The site on this NifU family protein, from an Actinomycetota bacterium, posed a problem of mixed chemistry. Nonpolar side chains, which favor burial, lay among acidic ones, which are costly to remove from water. A 65-residue minibinder had to accommodate both.

Target sequence: MTPEPSPTGLDAGLDAVRVFLGPDGADVTPTGWDPASGRLALRLELAGAECPECVIPQPMLGELMLGAIAEHAPEVQGVDLDDPRETDPAFTGH

Starting binder: NFRVRMLKKEIKKVIKEAKKIKSVSKEEILIADILEELVEKQENERDLEVVLKKLQRMKKRLENQ

The predicted pose of the binder on its target:
Amino acid sequence: MTPEPSPTGLDAGLDAVRVFLGPDGADVTPTGWDPASGRLALRLELAGAECPECVIPQPMLGELMLGAIAEHAPEVQGVDLDDPRETDPAFTGH
Amino acid sequence: NFRVRMLKKEIKKVIKEAKKIKSVSKEEILIADILEELVEKQENERDLEVVLKKLQRMKKRLENQ
């Protein structure tokens, strides 16, 4: 979590995302915030997930996160999601 | 595509049913509303199937609380 000023309501927005992710054992970690652009960087955490594919796929997942976060933190205009399902060889094999 | 239309219809049905369950939270309602909107734009059958299965699991969990 960066110590820079976060949007008011970001924590509530992240909690809303976790309501969606938690039942699958997934989580989200904020990794950056750019107030000039309104871009929020997030990382999807799948270490606790027995079924990573049960967490909905991109780009829909990123759009869902934005919608939930923007409801609580309206200055968030976009989400840049680091999704290991797209980058980590452990997931790309099937 | 008939399959896409049927999946969207089933997704909307599961969302409507889940919202009526007493244990449903405000955040689950918010998420369901966002998903319904995103689903309307989606044409990929596999993506819609994942959404439907996740919503069915959510509904089942709510019914058991």

Every structure and binding outcome here came from computation, not experiment. The binder met the target mainly through helices 2 and 3. Each variant was built on and compared with the current lead, initially the starting binder. Edited residues belong to the binder, and the residues they touch to the target.

## Variant 1: positions 42 and 47

Q42S+D47K replaced loop residue Gln42, which lay against target Met60, and helix 3 residue Asp47, against Pro57. The variant underperformed in silico. Lys47 added a hydrogen bond to the Gln58 backbone, but Ser42 scarcely reached Met60, a loss that may have outweighed the gain.

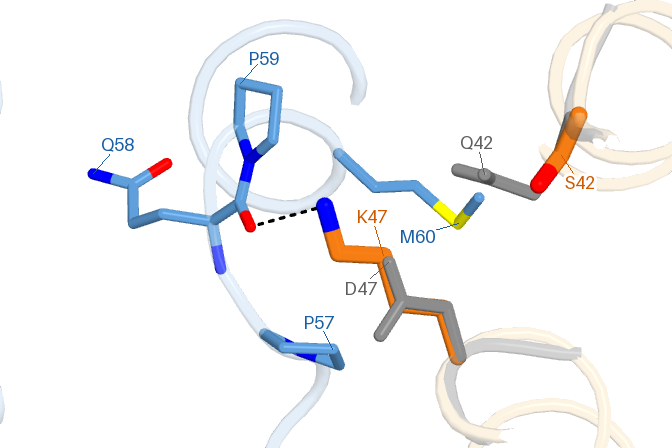
Q42S+D47K near Pro57, Gln58 and Met60, with old side chains gray, new ones orange and target residues blue. The close-ups each come from a single predicted structure, whose polar contacts are dashed; the description keeps to bonds found in a majority of the models.

## Variant 2: positions 34, 38 and 61

I34Q+L38K+R61Y changed Ile34 and Leu38 on helix 2, which both touched target Leu64, and Arg61 on helix 3, beside Pro23. It was predicted to destabilize the complex greatly. Tyr61 kept Pro23 and Lys38 formed a salt bridge with Glu63, but Gln34 and Lys38 both left Leu64. Polar groups probably suited that nonpolar surface poorly.

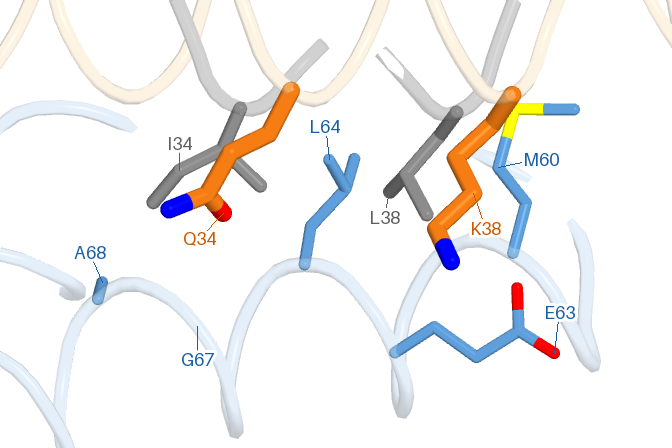
I34Q+L38K near target Met60, Glu63, Leu64 and Gly67.

## Variant 3: positions 31 and 38

Before I31V+L38W, Ile31 on helix 2 touched target Val19, Phe20 and Leu64, while Leu38 spanned Met60, Glu63 and Leu64. The pair underperformed badly in silico. Val31 lost Val19, and Trp38 retained only Met60. Valine may have been too small, tryptophan too bulky, or both.

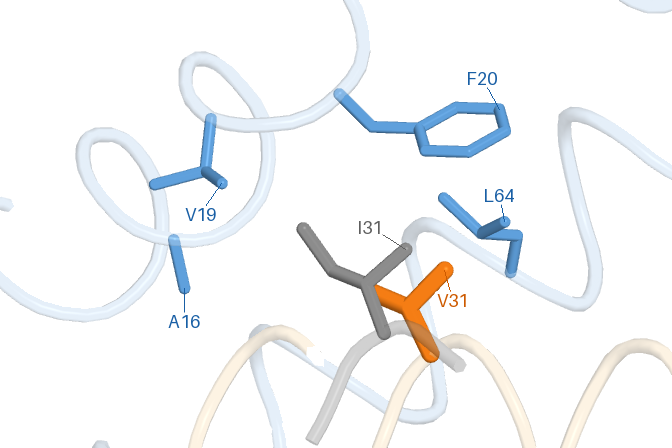
I31V near target Val19, Phe20 and Leu64.

## Variant 4: positions 35 and 61

L35E+R61W altered Leu35 on helix 2, resting on target Phe20 and Leu64, and Arg61, on Pro23. Strong destabilization was predicted. Both positions kept their partners, but Glu35 put a carboxylate against nonpolar side chains, probably at a steep desolvation cost.

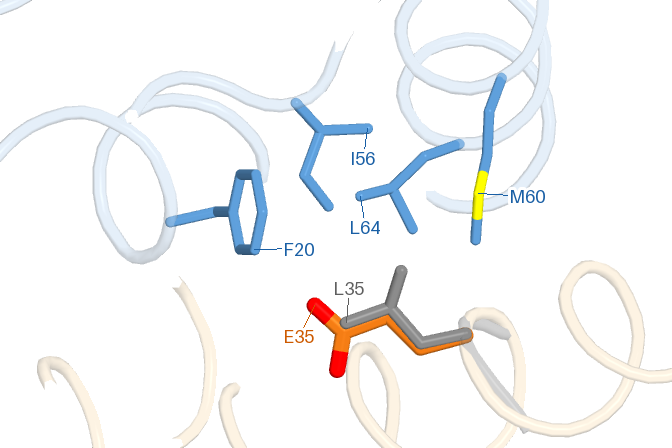
L35E near target Phe20 and Leu64.

## Variant 5: positions 30 and 31

L30M+I31L exchanged neighbors on helix 2: Leu30, against target Glu71, and Ile31, against Val19, Phe20 and Leu64. In silico it roughly matched the current lead, which stayed. Met30 added Ala68 and Leu31 kept the same partners, as might be expected of conservative swaps.

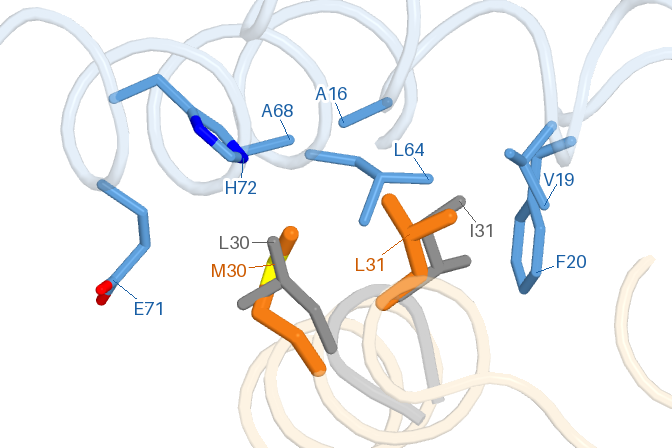
L30M+I31L near target Val19, Phe20, Leu64 and Glu71.

## Variant 6: positions 47 and 50

D47F+V50N changed Asp47, on target Pro57, and Val50 of helix 3, on Ile56 and Pro57. The variant underperformed by a wide margin in silico. Phe47 spread onto Gln58 and Pro59, while binder Lys54 moved its hydrogen bond from the backbone of target Phe20 to that of Cys54. That shift, or polar Asn50 against the nonpolar loop, may have been responsible.

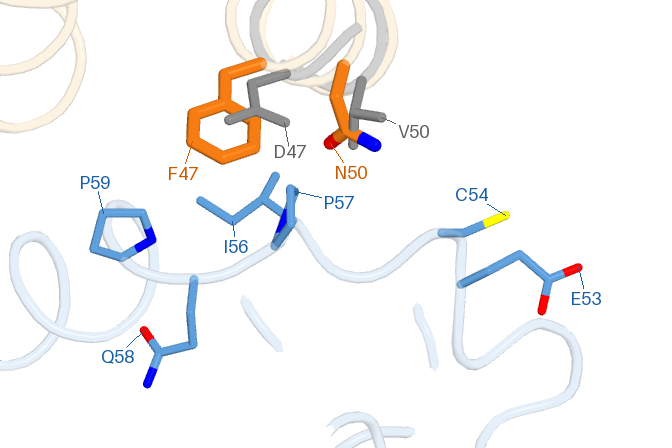
D47F+V50N near target Cys54, Ile56, Pro57 and Pro59.

## Variant 7: positions 47 and 53

D47H+K53G replaced Asp47, beside target Pro57, and Lys53, a helix 3 residue without steady target contact. It outperformed the current lead in silico and took its place. His47 still touched Pro57 and Gly53 had no steady partner, so contacts did not explain the gain. Removing a negative charge near an acidic target might have helped, although the earlier Lys47 and Phe47 variants had done that too.

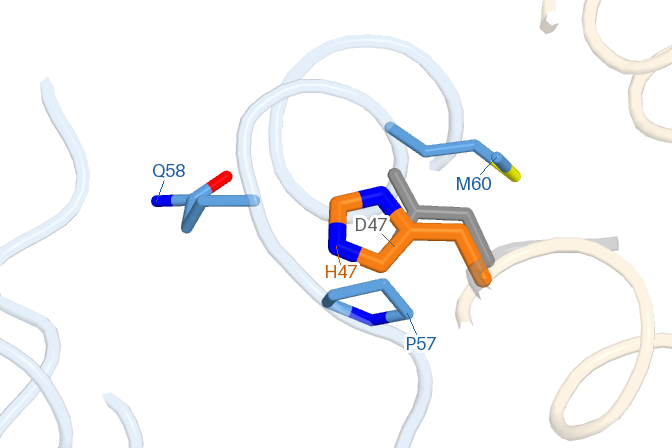
D47H near target Pro57, Gln58 and Met60.

## Variant 8: positions 27 and 42

E27D+Q42E shortened Glu27 on helix 2, which touched target Ala16 and Val19 and hydrogen-bonded to His72, and charged Gln42, beside Met60. The pair was predicted to stabilize the complex and was carried forward. Asp27 gave up only Val19, Glu42 kept Met60, and binder Lys41 gained a salt bridge to target Glu63. The shorter acid perhaps held His72 with less loss of flexibility.

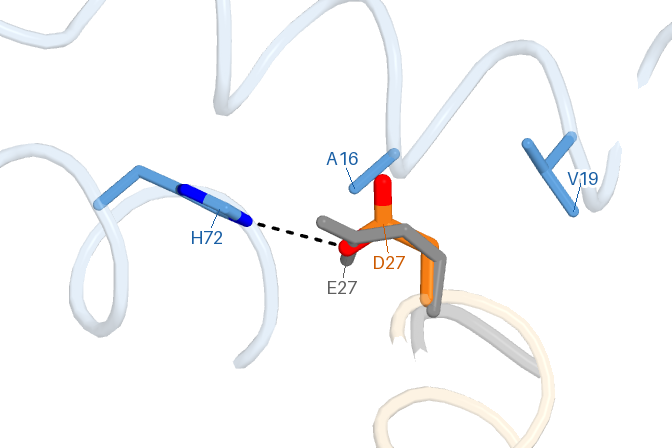
E27D near target Ala16, Val19 and His72.

## Variant 9: positions 24, 28 and 32

In V24A+E28T+A32L, only Glu28 on helix 2 had a steady partner, target Val19; Val24 in a loop and Ala32 on helix 2 had none. The variant outperformed in silico, becoming the current lead. Thr28 only grazed Val19, and Ala24 and Leu32 stayed clear. Elsewhere, binder Lys54 gained target Ile56 and binder Met58 gained Phe20, suggesting an indirect improvement in helix 3 packing.

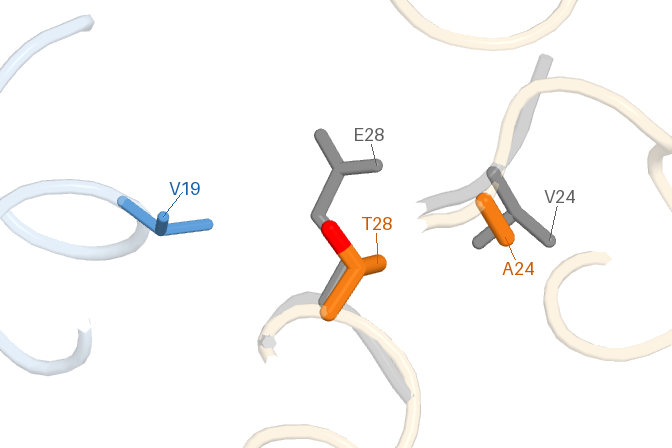
V24A+E28T with target Val19.

## Variant 10: positions 27 and 54

D27E+K54A lengthened Asp27, at target Ala16 and His72, and trimmed Lys54 on helix 3. That lysine hydrogen-bonded to the Phe20 backbone, formed a salt bridge with Asp24 and lay against Phe20 and Ile56. The edits were predicted to destabilize the complex severely. Glu27 kept its partners, but Ala54 only touched Phe20, making the lost polar bonds a likely cause.

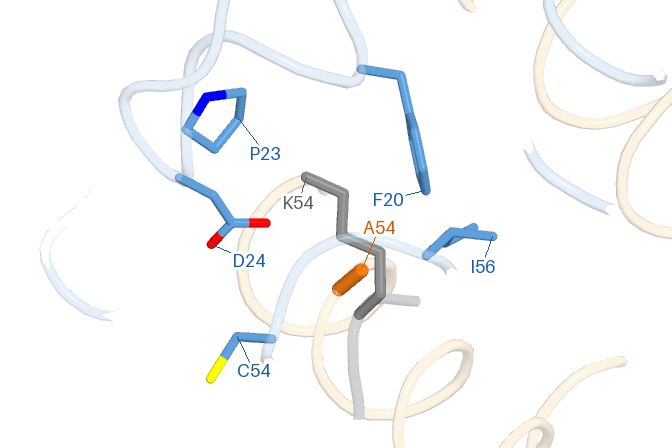
K54A near target Phe20, Asp24 and Ile56.

## Variant 11: positions 27 and 51

D27E+V51F enlarged Asp27, at target Ala16 and His72, and Val51 on helix 3, against Ile56 and Met60. This variant underperformed heavily in silico. Glu27 kept His72 but lost Ala16. Phe51 retained its partners, yet binder Val50 lost target Pro57, hinting that the ring crowded the loop.

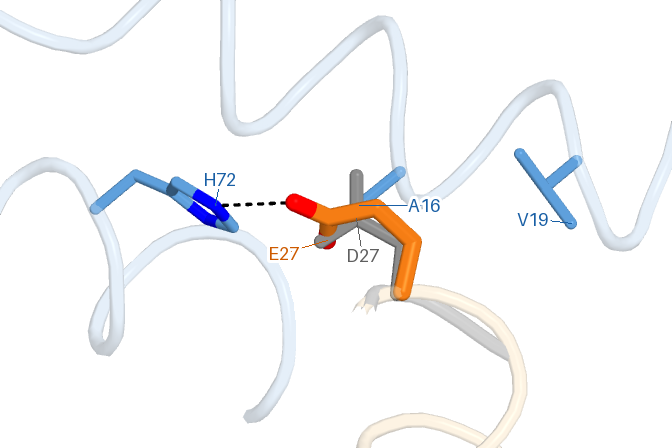
D27E near target Ala16, Val19 and His72.

## Variant 12: positions 31, 35 and 58

I31F+L35F+M58Y put aromatic rings in place of Ile31 and Leu35, both on target Phe20 and Leu64, and Met58 of helix 3, on Phe20. A large destabilization was predicted. Phe31 and Phe35 reached more target residues, but Tyr58 left Phe20, and binder Arg57 lost its salt bridge to target Asp24. The rings may have overfilled the interface.

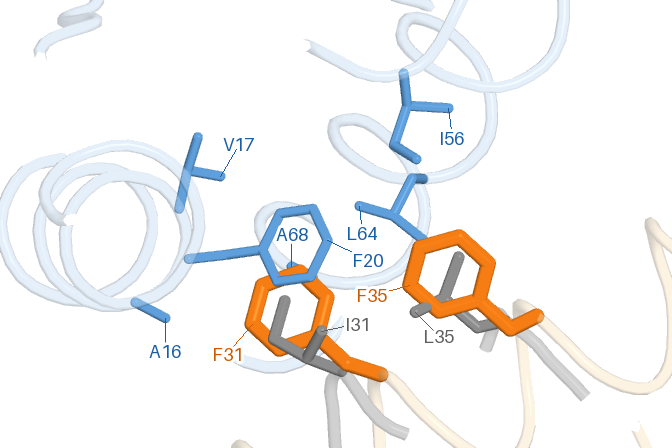
I31F+L35F near target Phe20, Ile56, Leu64 and Ala68.

## Variant 13: positions 41 and 54

K41L+K54Y replaced Lys41 on helix 2, by then without a steady partner, and Lys54, bonded to target Phe20 and Asp24. The pair underperformed in silico. Leu41 stayed clear, and Tyr54 preserved the backbone hydrogen bond and Ile56 contact but not the salt bridge. Partial retention may explain a milder setback than in the Ala54 variant.

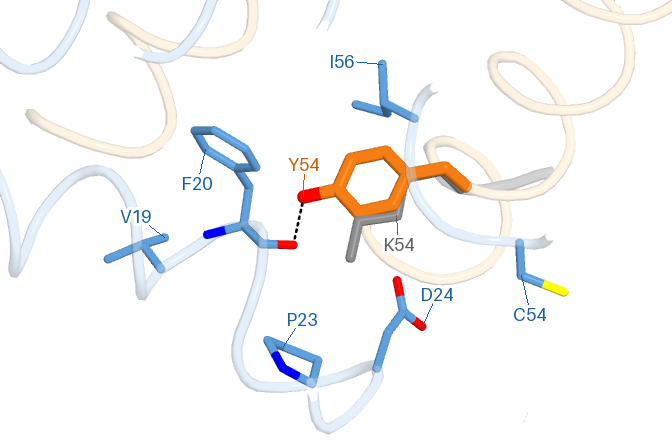
K54Y near target Phe20, Asp24 and Ile56.

## Variant 14: positions 30, 31 and 41

L30V+I31L+K41Y changed Leu30, then on target Ala68 and Glu71, Ile31, on Phe20 and Leu64, and the unengaged Lys41. It was predicted to destabilize the complex. Leu31 added Val19 and Ala68, and Tyr41 found no partner. Val30 and binder Ile34 both lost Ala68, and binder Leu35 lost Leu64. Since Leu31 had been tolerated earlier, the shorter Val30 was a plausible contributor.

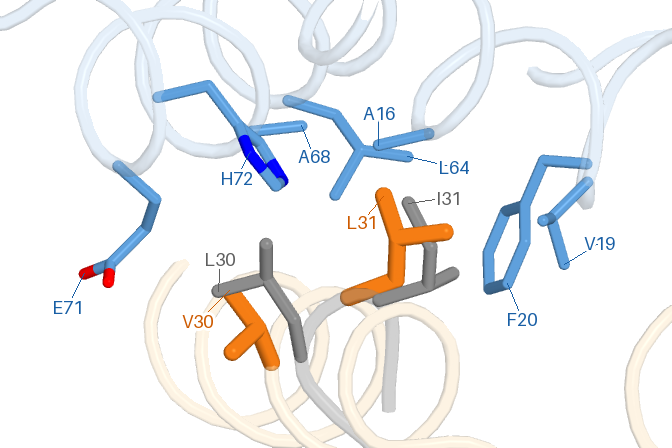
L30V+I31L near target Val19, Leu64, Ala68 and Glu71.

## Variant 15: positions 42, 57 and 61

E42D+R57H+R61P altered Glu42, on target Met60, Arg57 of helix 3, salt-bridged to Asp24 and touching Cys54, and Arg61, on Pro23. In silico, the variant underperformed severely. All these contacts faded or vanished, probably because the replacements lacked reach. Proline may also have disrupted the helix.

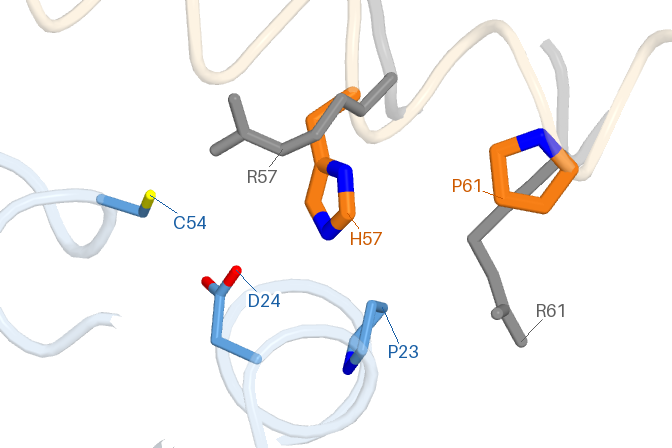
R57H+R61P near target Pro23, Asp24 and Cys54.

## Variant 16: positions 31 and 57

I31V+R57Y trimmed Ile31, against target Phe20 and Leu64, and replaced Arg57, at Asp24 and Cys54. The complex was predicted to be greatly destabilized. Val31 kept its partners, though perhaps with looser packing, while Tyr57 touched only Pro23, giving up the salt bridge. Either edit could have contributed.

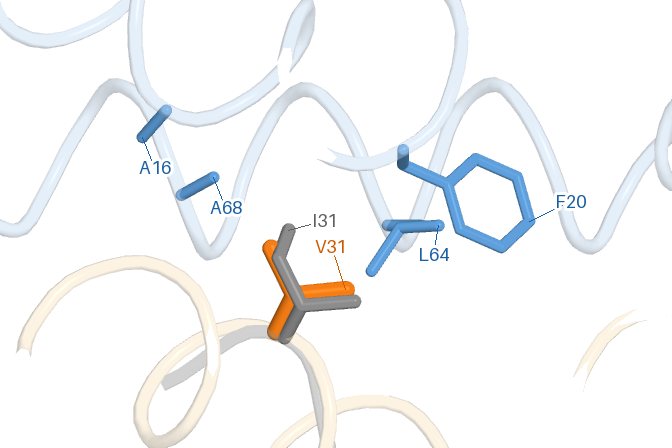
I31V near target Phe20, Leu64 and Ala68.

## Variant 17: positions 38, 41 and 42

L38I+K41V+E42R changed Leu38, across target Met60, Glu63 and Leu64, the unengaged Lys41, and Glu42, on Met60. Predicted stability was essentially unchanged, and the current lead stayed. Ile38 preserved its partners, Val41 had none, and Arg42 kept Met60 while forming a salt bridge to Glu63. That gain may have offset binder Arg57 losing its bridge to target Asp24.

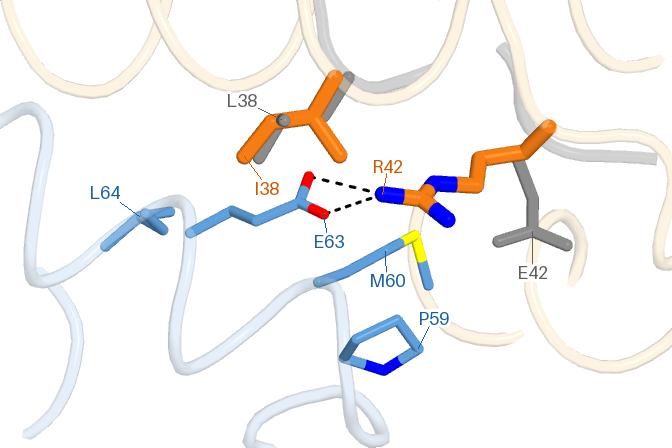
L38I+E42R near target Met60, Glu63 and Leu64.

## Variant 18: positions 27 and 35

D27T+L35E replaced Asp27, at target Ala16 and His72, and Leu35, on Phe20 and Leu64. The variant underperformed sharply in silico. The binder adopted a different pose, with Thr27 hydrogen-bonded to Glu71 and Glu35 against Ile56. As before, a charge at position 35 probably suited the nonpolar surface poorly.

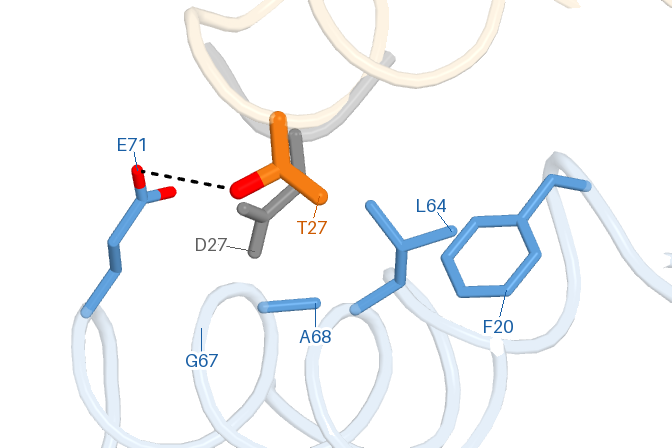
D27T near target Ala68 and Glu71, with the old binder laid onto the new pose.

## What the predictions favor

The best design was variant 9, carrying V24A+E27D+E28T+A32L+Q42E+D47H+K53G. It far outperformed the start in silico, with a confidently modelled interface.

Final binder: NFRVRMLKKEIKKVIKEAKKIKSASKDTILILDILEELVEKEENERHLEVVLGKLQRMKKRLENQ

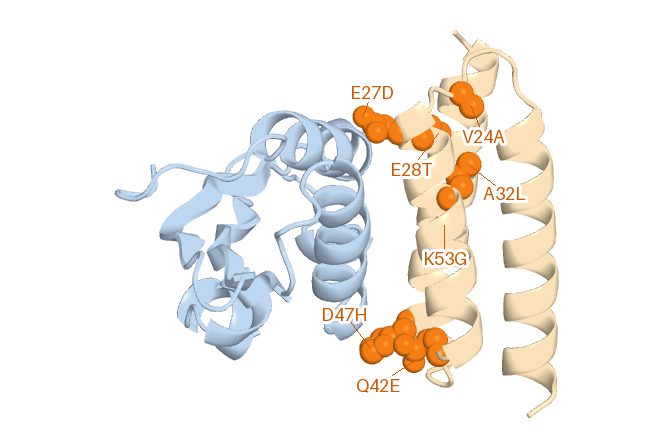
The final complex, with target pale blue, binder pale orange and side chains differing from the start as orange spheres.

Because edits always came in groups, preferences at single positions remained inferences. The predictions favored medium-sized aliphatic side chains at binder positions 31, 34, 35 and 38, covering target Phe20, Met60 and Leu64. They also favored leucine or methionine at 30, and valines at 50 and 51 against the Ile56 and Pro57 loop.

Around that core, the preferred binder residues were Lys54 and Arg57 facing target Asp24, Asp27 facing His72, His47 on Pro57, Met58 on Phe20, and a side chain at 42 long enough to reach Met60. The predictions argued against charged, polar or aromatic replacements in the aliphatic core, trimming position 31 to valine, and removing the basic side chains facing Asp24.